# Nanobody substitutions against an expansin-like EG45 domain-containing protein

Target, an expansin-like EG45 domain-containing protein from Magnoliopsida: MKMQKQRVLTFLLFTASLTFPSLIHSLGAKCAANAPSVQQTQVGNGYPPKFMVEVQNNCPMCPVINIHLKCGGFPQALVNPRLLKVVAPDDCVVNGGLPLSPLQEISFNYSHQKFLMHPSSWSFQCE

Starting nanobody (VHH): DVQLVESGGGLVQAGGSLRLSCAASGFTFSNYYMYWGRQAPGKGREWVSGIDPSGSMKAYASSVKGRFTISRDNAKNTLYLQMNNLKPEDTALYYCVKIDVDDDGDSGFVRRIFYWGQGTQVTVSS

The predicted pose of the binder on its target:
Amino acid sequence: MKMQKQRVLTFLLFTASLTFPSLIHSLGAKCAANAPSVQQTQVGNGYPPKFMVEVQNNCPMCPVINIHLKCGGFPQALVNPRLLKVVAPDDCVVNGGLPLSPLQEISFNYSHQKFLMHPSSWSFQCE
Amino acid sequence: DVQLVESGGGLVQAGGSLRLSCAASGFTFSNYYMYWGRQAPGKGREWVSGIDPSGSMKAYASSVKGRFTISRDNAKNTLYLQMNNLKPEDTALYYCVKIDVDDDGDSGFVRRIFYWGQGTQVTVSS
Repeated sequence: MKMQKQRVLTFLLFTASLTFPSLIHSLGAKCAANAPSVQQTQVGNGYPPKFMVEVQNNCPMCPVINIHLKCGGFPQALVNPRLLKVVAPDDCVVNGGLPLSPLQEISFNYSHQKFLMHPSSWSFQCE
Repeated sequence: DVQLVESGGGLVQAGGSLRLSCAASGFTFSNYYMYWGRQAPGKGREWVSGIDPSGSMKAYASSVKGRFTISRDNAKNTLYLQMNNLKPEDTALYYCVKIDVDDDGDSGFVRRIFYWGQGTQVTVSS
């Protein structure tokens, strides 16, 4: 059973002063066990190799927005920024930060030696 | 075989209401999350609403929240969408969706399999 105690954290950021036990739990707990995932599959053996990257929203209830990946030194020229945008060293934004629906995925390809990628931050838009 | 059959669409004036139905067969309906999606002419598919297997948890796209209500009747294997205060921008083909998650474990791959019906057209005139 997930903890379903209270509403969206951003709505309650300034209410902590009203209670002495003051701990406010975000209802992002609906998806707390459903962090987005990233998988890479080699899909071409040429020089350079080609990889397909899939980013999945694993939450069955809530859209996810603002997915960031640690992406190493990934060069922007390898991919359309609408799919993956390099915003800083080792920091890439998926889908321009736009929502992935519950259980939806997005994919893109690149041709280069493999870059390690894993999710670093995201926000679920739960009711 | 999974079958999803939508009905209840039509032409309605802005501010009006419609109730969509989706008859489901070929699977144990009460075990699955169910969803409504829509596609307006010349646009991509848009998630509208979702509901958990028991019907106790519901979620909505911000564009329809407060106007649309998703529900289910597990005894009748039927999903519903009550649409109130309809606007011209709600004009779309509406379809219900079942999503299977296929974790084969062997590759660490998590596949999504989407099922949807033919859809039912909703047209909102000004």

The starting binder met target loops and neighbouring strands. Its Y33, Y35 and framework W47 lay against the target's P60–P63 and S101–P102 loops, and its K65 paired with target E127. In CDR3, I99, V101 and R112 covered target L103, while F109 and V110 reached the strands carrying target Q39, E54 and Q56.

All structures and outcomes here were predicted by a model, and none was measured. Numbering runs sequentially along each chain, without an antibody scheme. Each round altered binder residues in the template, the best design so far, and only an improvement replaced it.

## Round 1: M57→E + V110→Y

M57 in CDR2 had rested against target K30 and M61, and the backbone of V110 in CDR3 had hydrogen-bonded to target Q56. The pair was predicted to improve binding and became the template. In a shifted pose, E57 formed a salt bridge with target K30, and Y110 kept the backbone bond. Charge pairing plausibly helped, though neither substitution was tested alone.

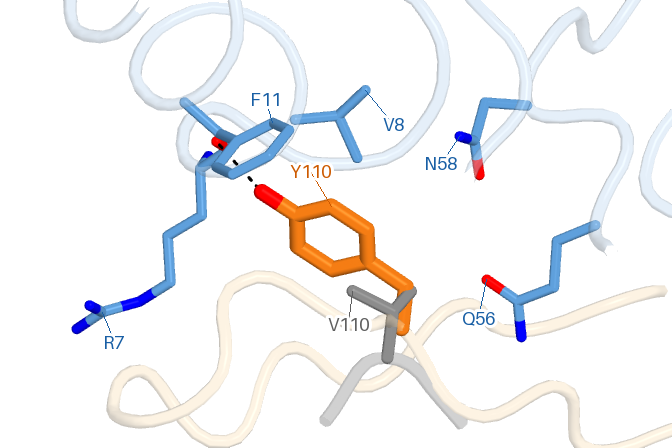
V110→Y near target V8, F11 and Q56, with the old side chain gray, the new one orange and target residues blue. In every panel, a dashed line is a polar contact in that particular model; a bond that most other predictions lack is treated as absent in the text.

## Round 2: V101→I + D103→Y + F109→I

Within CDR3, V101 had touched target L103, D103 had no lasting contact, and F109 had spread across target S37–Q39, E54 and Q56. Predicted binding was essentially unchanged, so the template stayed. I101 only grazed target L103, Y103 found no partner, and I109 retained just target Q39. As the binder moved, Y110 and R112 lost hydrogen bonds to target Q56, perhaps offset by a new one from the Y110 backbone to target Q39.

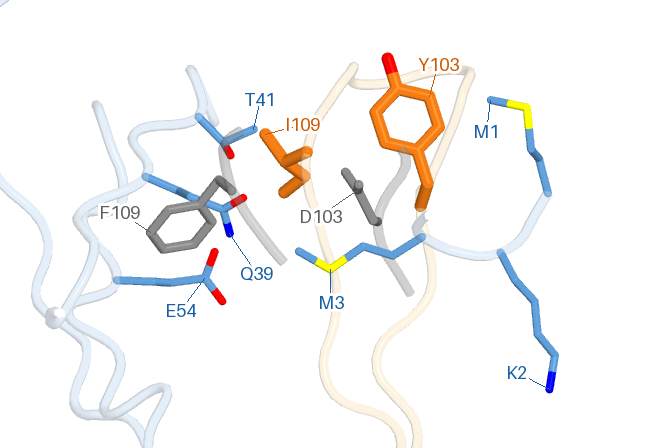
F109→I + D103→Y, shown with target K2, Q39, T41 and E54.

## Round 3: D52→Y + R112→G

D52 in CDR2 had skimmed target M61, whereas R112 had hydrogen-bonded to target Q56, N57, N58 and L103. These substitutions were predicted to impair binding severely. Y52 settled against target M61 and R111 gained a salt bridge to target E54, but the pose moved and E57 left target K30. Glycine has no side chain to replace arginine's hydrogen bonds, which probably explained much of the loss.

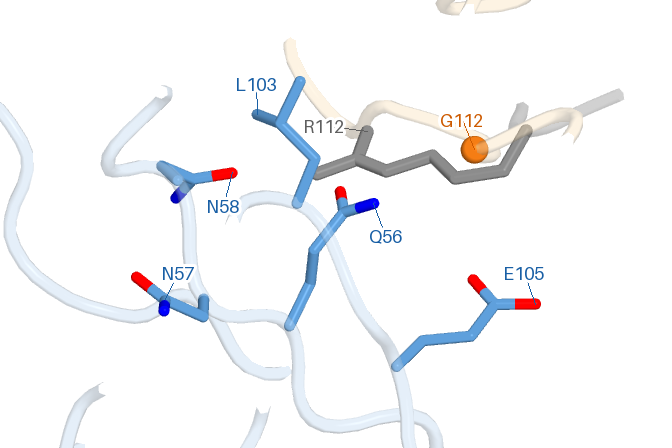
R112→G beside target Q56, N57, N58 and L103.

## Round 4: D52→W + G108→W

D52 had been at the edge of target M61, and G108 in CDR3 had no regular partner. The model predicted impaired binding. W52 lay against target M61, and the W108 backbone hydrogen-bonded to target S37. These gains did not explain the result, though two bulky rings may have been hard to accommodate.

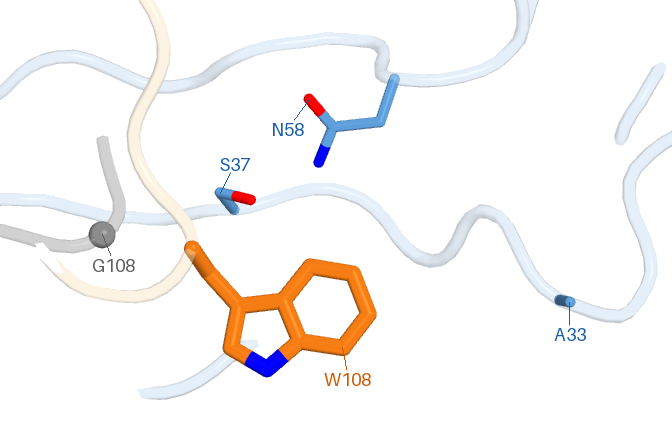
G108→W with target A33, S37 and N58.

## Round 5: V101→Y + G105→S + F109→T

V101 had leaned on target L103, G105 had been free of the target, and F109 had covered the strands around target Q39. Together the substitutions were predicted to improve binding and were carried forward.

Y101 only brushed target Q56 and N58, S105 stayed free, and T109 touched target Q39. The pose shifted, bringing the binder's Y35, W47 and V97 onto target L103, while R112 gave up hydrogen bonds to target Q56, N58 and L103. Better burial of that hydrophobic leucine likely outweighed the lost bonds, although no single substitution could be credited.

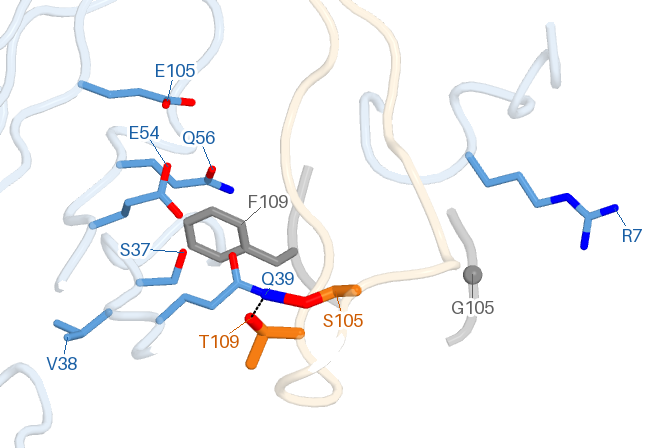
F109→T + G105→S with target S37, Q39, E54 and Q56.

## Round 6: D102→E + D103→Y

Neither CDR3 aspartate had held a steady contact. Replacing them was predicted to improve binding, and this variant became the template. The new side chains found no steady partners either, but T109 moved its packing from target Q39 to S37, and R112 came against target E105. The effect was presumably indirect, through the loop's shape or charge.

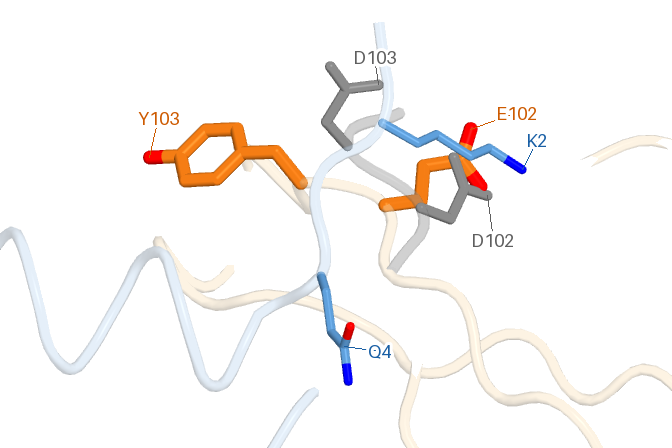
D102→E + D103→Y with target K2 and Q4.

## Round 7: Y101→R + T109→I

In the new template, Y101 lay against K5 in a target helix, and T109 touched target S37 and hydrogen-bonded to Q39. A large impairment of binding was predicted. The binder took a different pose, with R101 disengaged and I109 only grazing target Q39. Arginine may have been unwelcome near a lysine, and isoleucine lacks threonine's hydrogen-bonding hydroxyl.

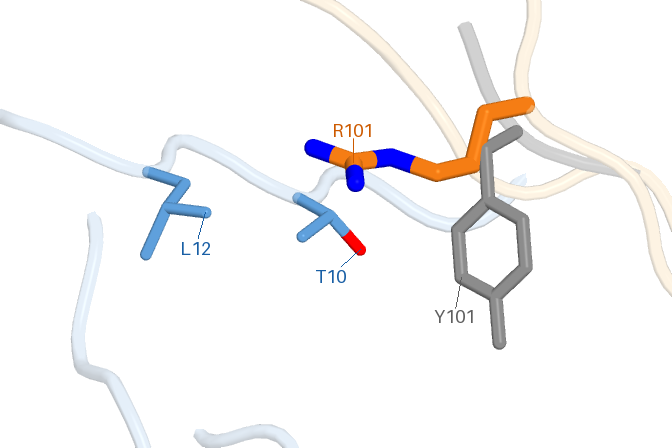
Y101→R with target T10 and L12.

## Round 8: Y101→N + T109→I + Y110→T

These CDR3 positions had held target K5, S37 and Q39, and, through the Y110 backbone, Q56. The three substitutions were predicted to impair binding. N101 made no lasting contact, I109 touched target Q39 without bonding, and T110 scarcely reached the strands. R111 also slipped from target Q39 and R112 from target Q56, suggesting that this stretch of CDR3 had loosened as a unit.

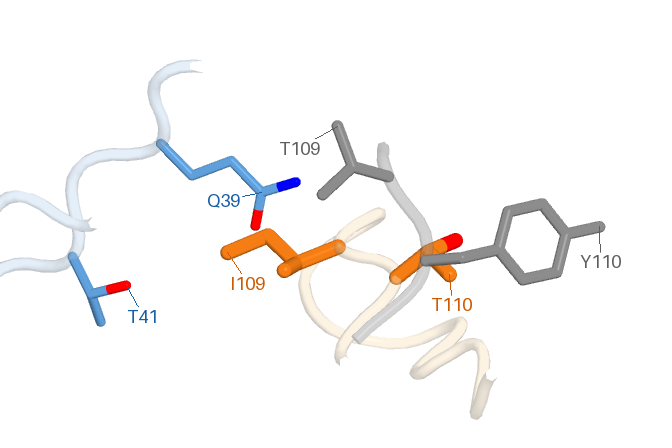
T109→I + Y110→T near target Q39 and T41.

## Round 9: Y110→W + R111→K

Y110 had bonded to target Q56 through its backbone. R111 had touched target Q39, hydrogen-bonded to T41 and formed a salt bridge with E54. Predicted binding stayed about level, and the template was retained. W110 preserved the backbone bond and K111 the salt bridge, suggesting that an aromatic ring and a positive charge sufficed here.

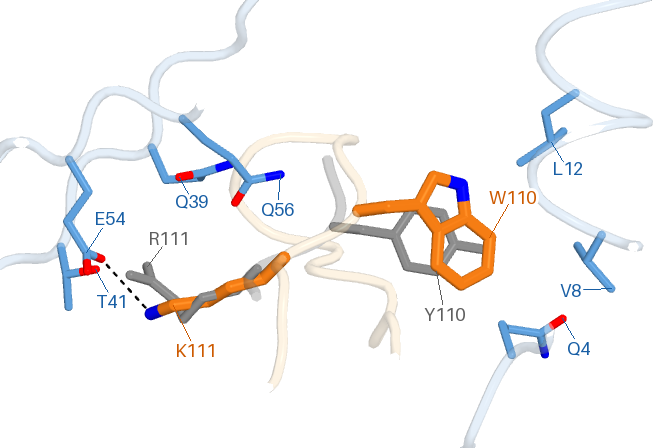
Y110→W + R111→K with target V8, Q39, T41, E54 and Q56.

## Round 10: Y32→F + D100→S

Y32 in CDR1 had no stable partner, and D100 in CDR3 had only brushed target K2. The model predicted no appreciable change in binding, so neither substitution was kept. The pose moved, but neither F32 nor S100 engaged the target, consistent with both being peripheral.

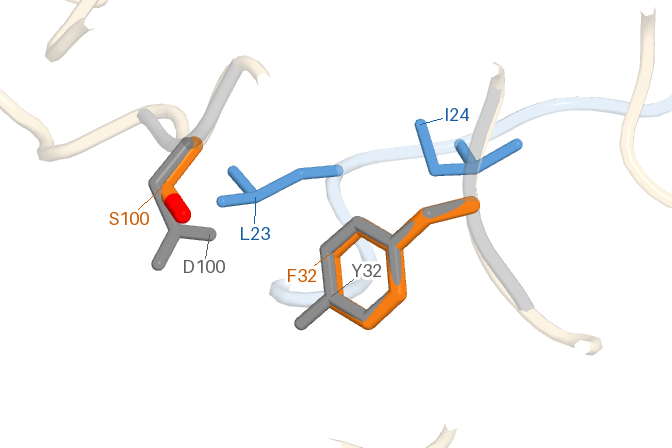
Y32→F + D100→S with target L23 and I24.

## Round 11: Y101→V + Y110→V

Y101 had rested on target K5, and the Y110 backbone had bonded to target Q56. Restoring both original valines was predicted to impair binding greatly. V110 lost its contact, V101 returned to target L103, and R112 regained bonds to target N58 and L103. Meanwhile the binder's Y35, W47 and V97 left that leucine, so undoing the round 5 arrangement was a likely cause.

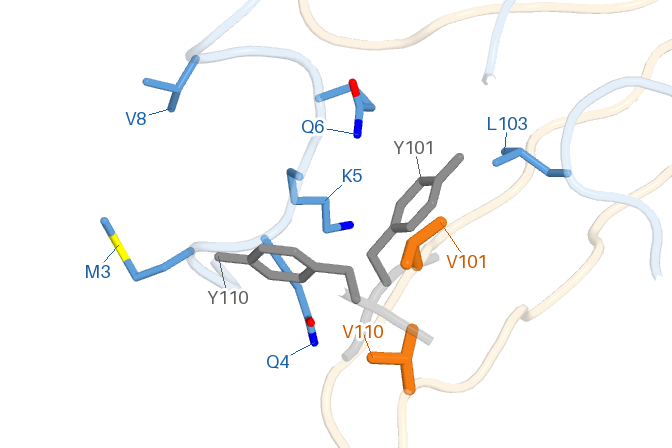
Y101→V + Y110→V with target K5, V8 and L103.

## Round 12: N31→I + Y35→A + Y101→H

In CDR1, N31 had been unengaged, while Y35 had touched target P60 and L103 and hydrogen-bonded to the P60 backbone. Y101 had met target K5. Binding was predicted to be impaired. I31 and H101 had no steady partners, and A35 hardly reached target L103. In the shifted pose, I99 met target P60 and W116 met target L103, but T109 and Y110 lost their strand contacts. Removing the Y35 ring and hydroxyl may have unseated the binder.

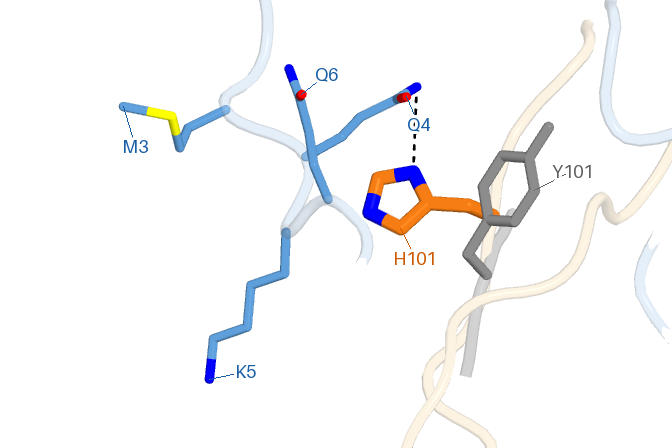
Y101→H near target M3, Q4, K5 and Q6.

## Round 13: D52→S + F114→D

D52 had lightly touched target M61, and F114 in CDR3 had lain against target L103 and E105. This pair was predicted to impair binding severely. No reliable pose emerged, so new contacts could not be read. An aspartate between a leucine and a glutamate would plausibly lose hydrophobic packing and add repulsion.

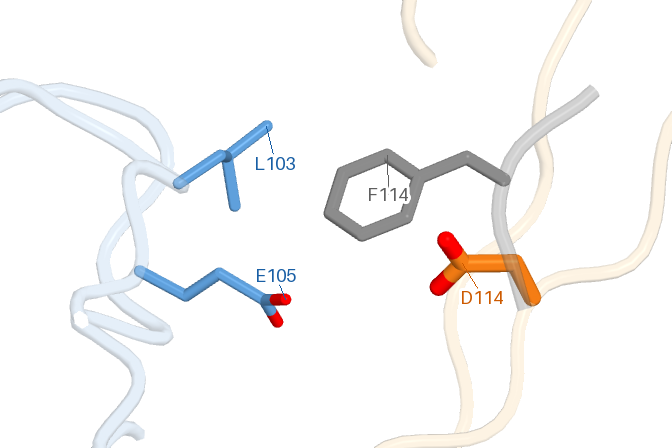
F114→D with target L103 and E105.

## Round 14: Y101→I + T109→F

Y101 had contacted target K5, and T109 target S37 and Q39. The prediction was for greatly impaired binding. F109 moved to target F11 and I101 to target L103. As in round 11, R112 recovered its earlier bonds while the binder's Y35, W47 and V97 left the leucine. A branched aliphatic residue at 101 may have favored the older arrangement.

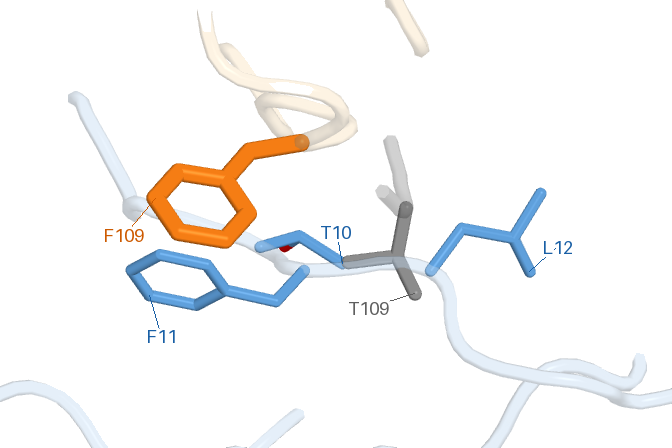
T109→F near target T10, F11 and L12.

## Round 15: N31→E + F114→W

N31 had made no regular contact, and F114 had covered target L103 and E105. The substitutions were predicted to impair binding sharply. E31 remained unengaged, and W114 lay on target L103 and Q104. Again R112 bonded to target N58 and L103, and the binder's Y35, W47 and V97 lost the leucine, this time with Y101 present. The larger ring may have crowded the site.

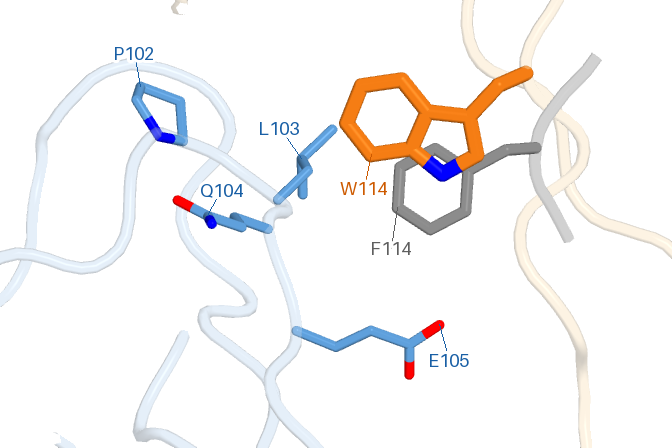
F114→W beside target P102, L103, Q104 and E105.

## Round 16: G50→L + I51→M + Y115→F

G50 and I51 in CDR2 had just reached target M61, and Y115 in CDR3 had no lasting contact. A severe impairment of binding was predicted, and the model could not place the variant with confidence. One possibility was that leucine needed room that glycine had left for the target loop.

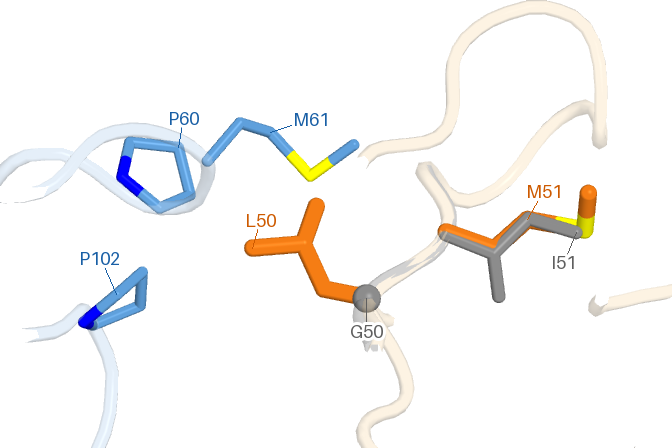
G50→L + I51→M with target P60, M61 and P102.

## Round 17: Y35→I + E102→Q + Y110→R

Y35 had held target P60 and L103, E102 had been free, and Y110 had bonded to target Q56. The set was predicted to impair binding. I35 kept the packing without the hydrogen bond, Q102 stayed free, and R110 bonded to the target A33 backbone. The binder shifted, with Y101 bonding to target N58 and W47 trading target P63, S101 and L103 for P60 and M61. The new contacts apparently did not repay those lost.

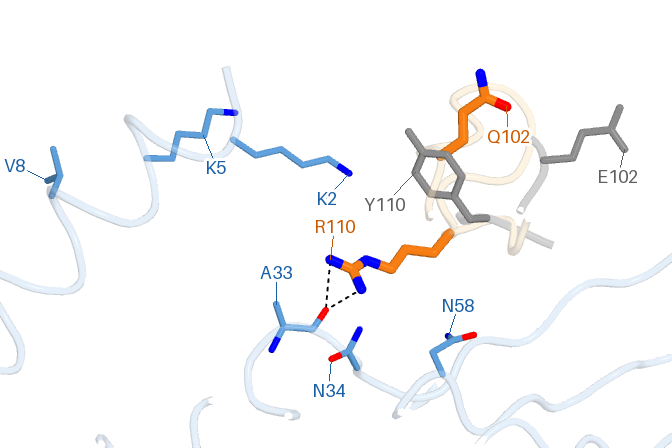
Y110→R + E102→Q with target K5, A33, N34 and N58.

## Round 18: G50→E + Y101→T

G50 had bordered target M61, and Y101 had lain on target K5. Predicted binding was heavily impaired, and no dependable pose was found. As in round 16, a side chain at 50 may not have fitted, though the loss of Y101 could also have contributed.

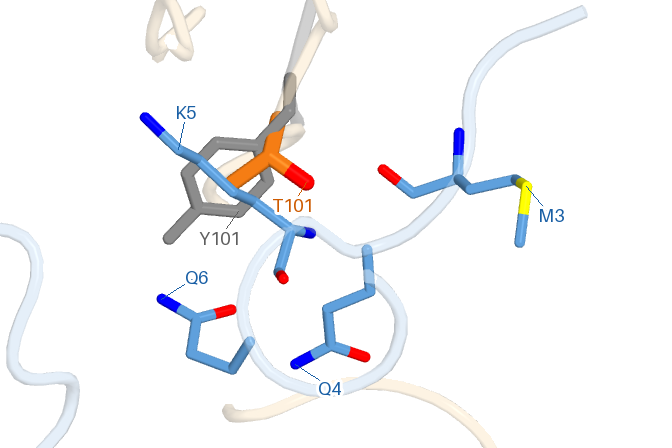
Y101→T with target M3, Q4, K5 and Q6.

## The final design

The best design was the round 6 template: DVQLVESGGGLVQAGGSLRLSCAASGFTFSNYYMYWGRQAPGKGREWVSGIDPSGSEKAYASSVKGRFTISRDNAKNTLYLQMNNLKPEDTALYYCVKIDYEYDSDSGTYRRIFYWGQGTQVTVSS

It carried M57→E + V101→Y + D102→E + D103→Y + G105→S + F109→T + V110→Y. It was predicted to bind far better than the start, with a confidently modelled interface, although the early salt bridge from E57 was no longer among its contacts.

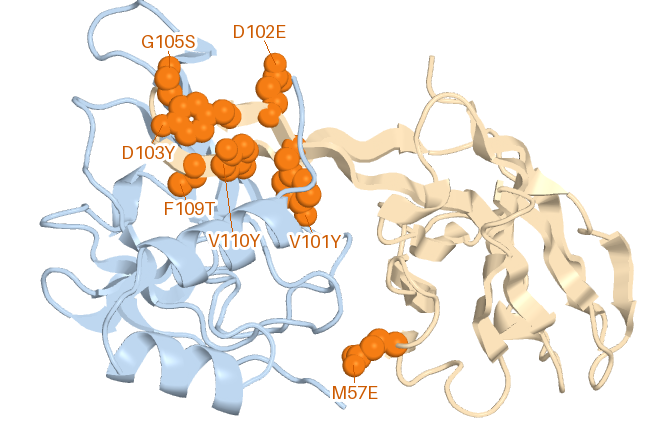
The whole final complex, with the target pale blue, the binder pale orange and side chains that differ from the start as orange spheres.

## What the target wants from a binder

The predictions favored a hydrophobic enclosure for target L103, built from the binder's Y35, W47, V97, I99 and F114. Aromatic Y33, Y35 and W47 also covered the target's P60–P63 loop, with Y35 hydrogen-bonding to its backbone.

Around that core, the favored contacts were largely polar. The binder's T109 bonded to target Q39, and an aromatic residue at 110 bonded through its backbone to target Q56. Positive side chains met the target's glutamates: arginine or lysine at 111 for E54, R112 for E105 and K65 for E127. Tyrosine at binder position 101 lay on target K5, and every later variant replacing it fared worse.

The predictions argued against adding a side chain at binder position 50, stripping R112, or replacing D52, Y35, T109 or F114 in the ways tried on the templates that held them, apart from the changes carried forward above. Each of those substitutions came with others, so these cautions remain inferences. Above all, they disfavored changes that pulled Y35, W47 and V97 off target L103, even when hydrogen bonds were gained elsewhere.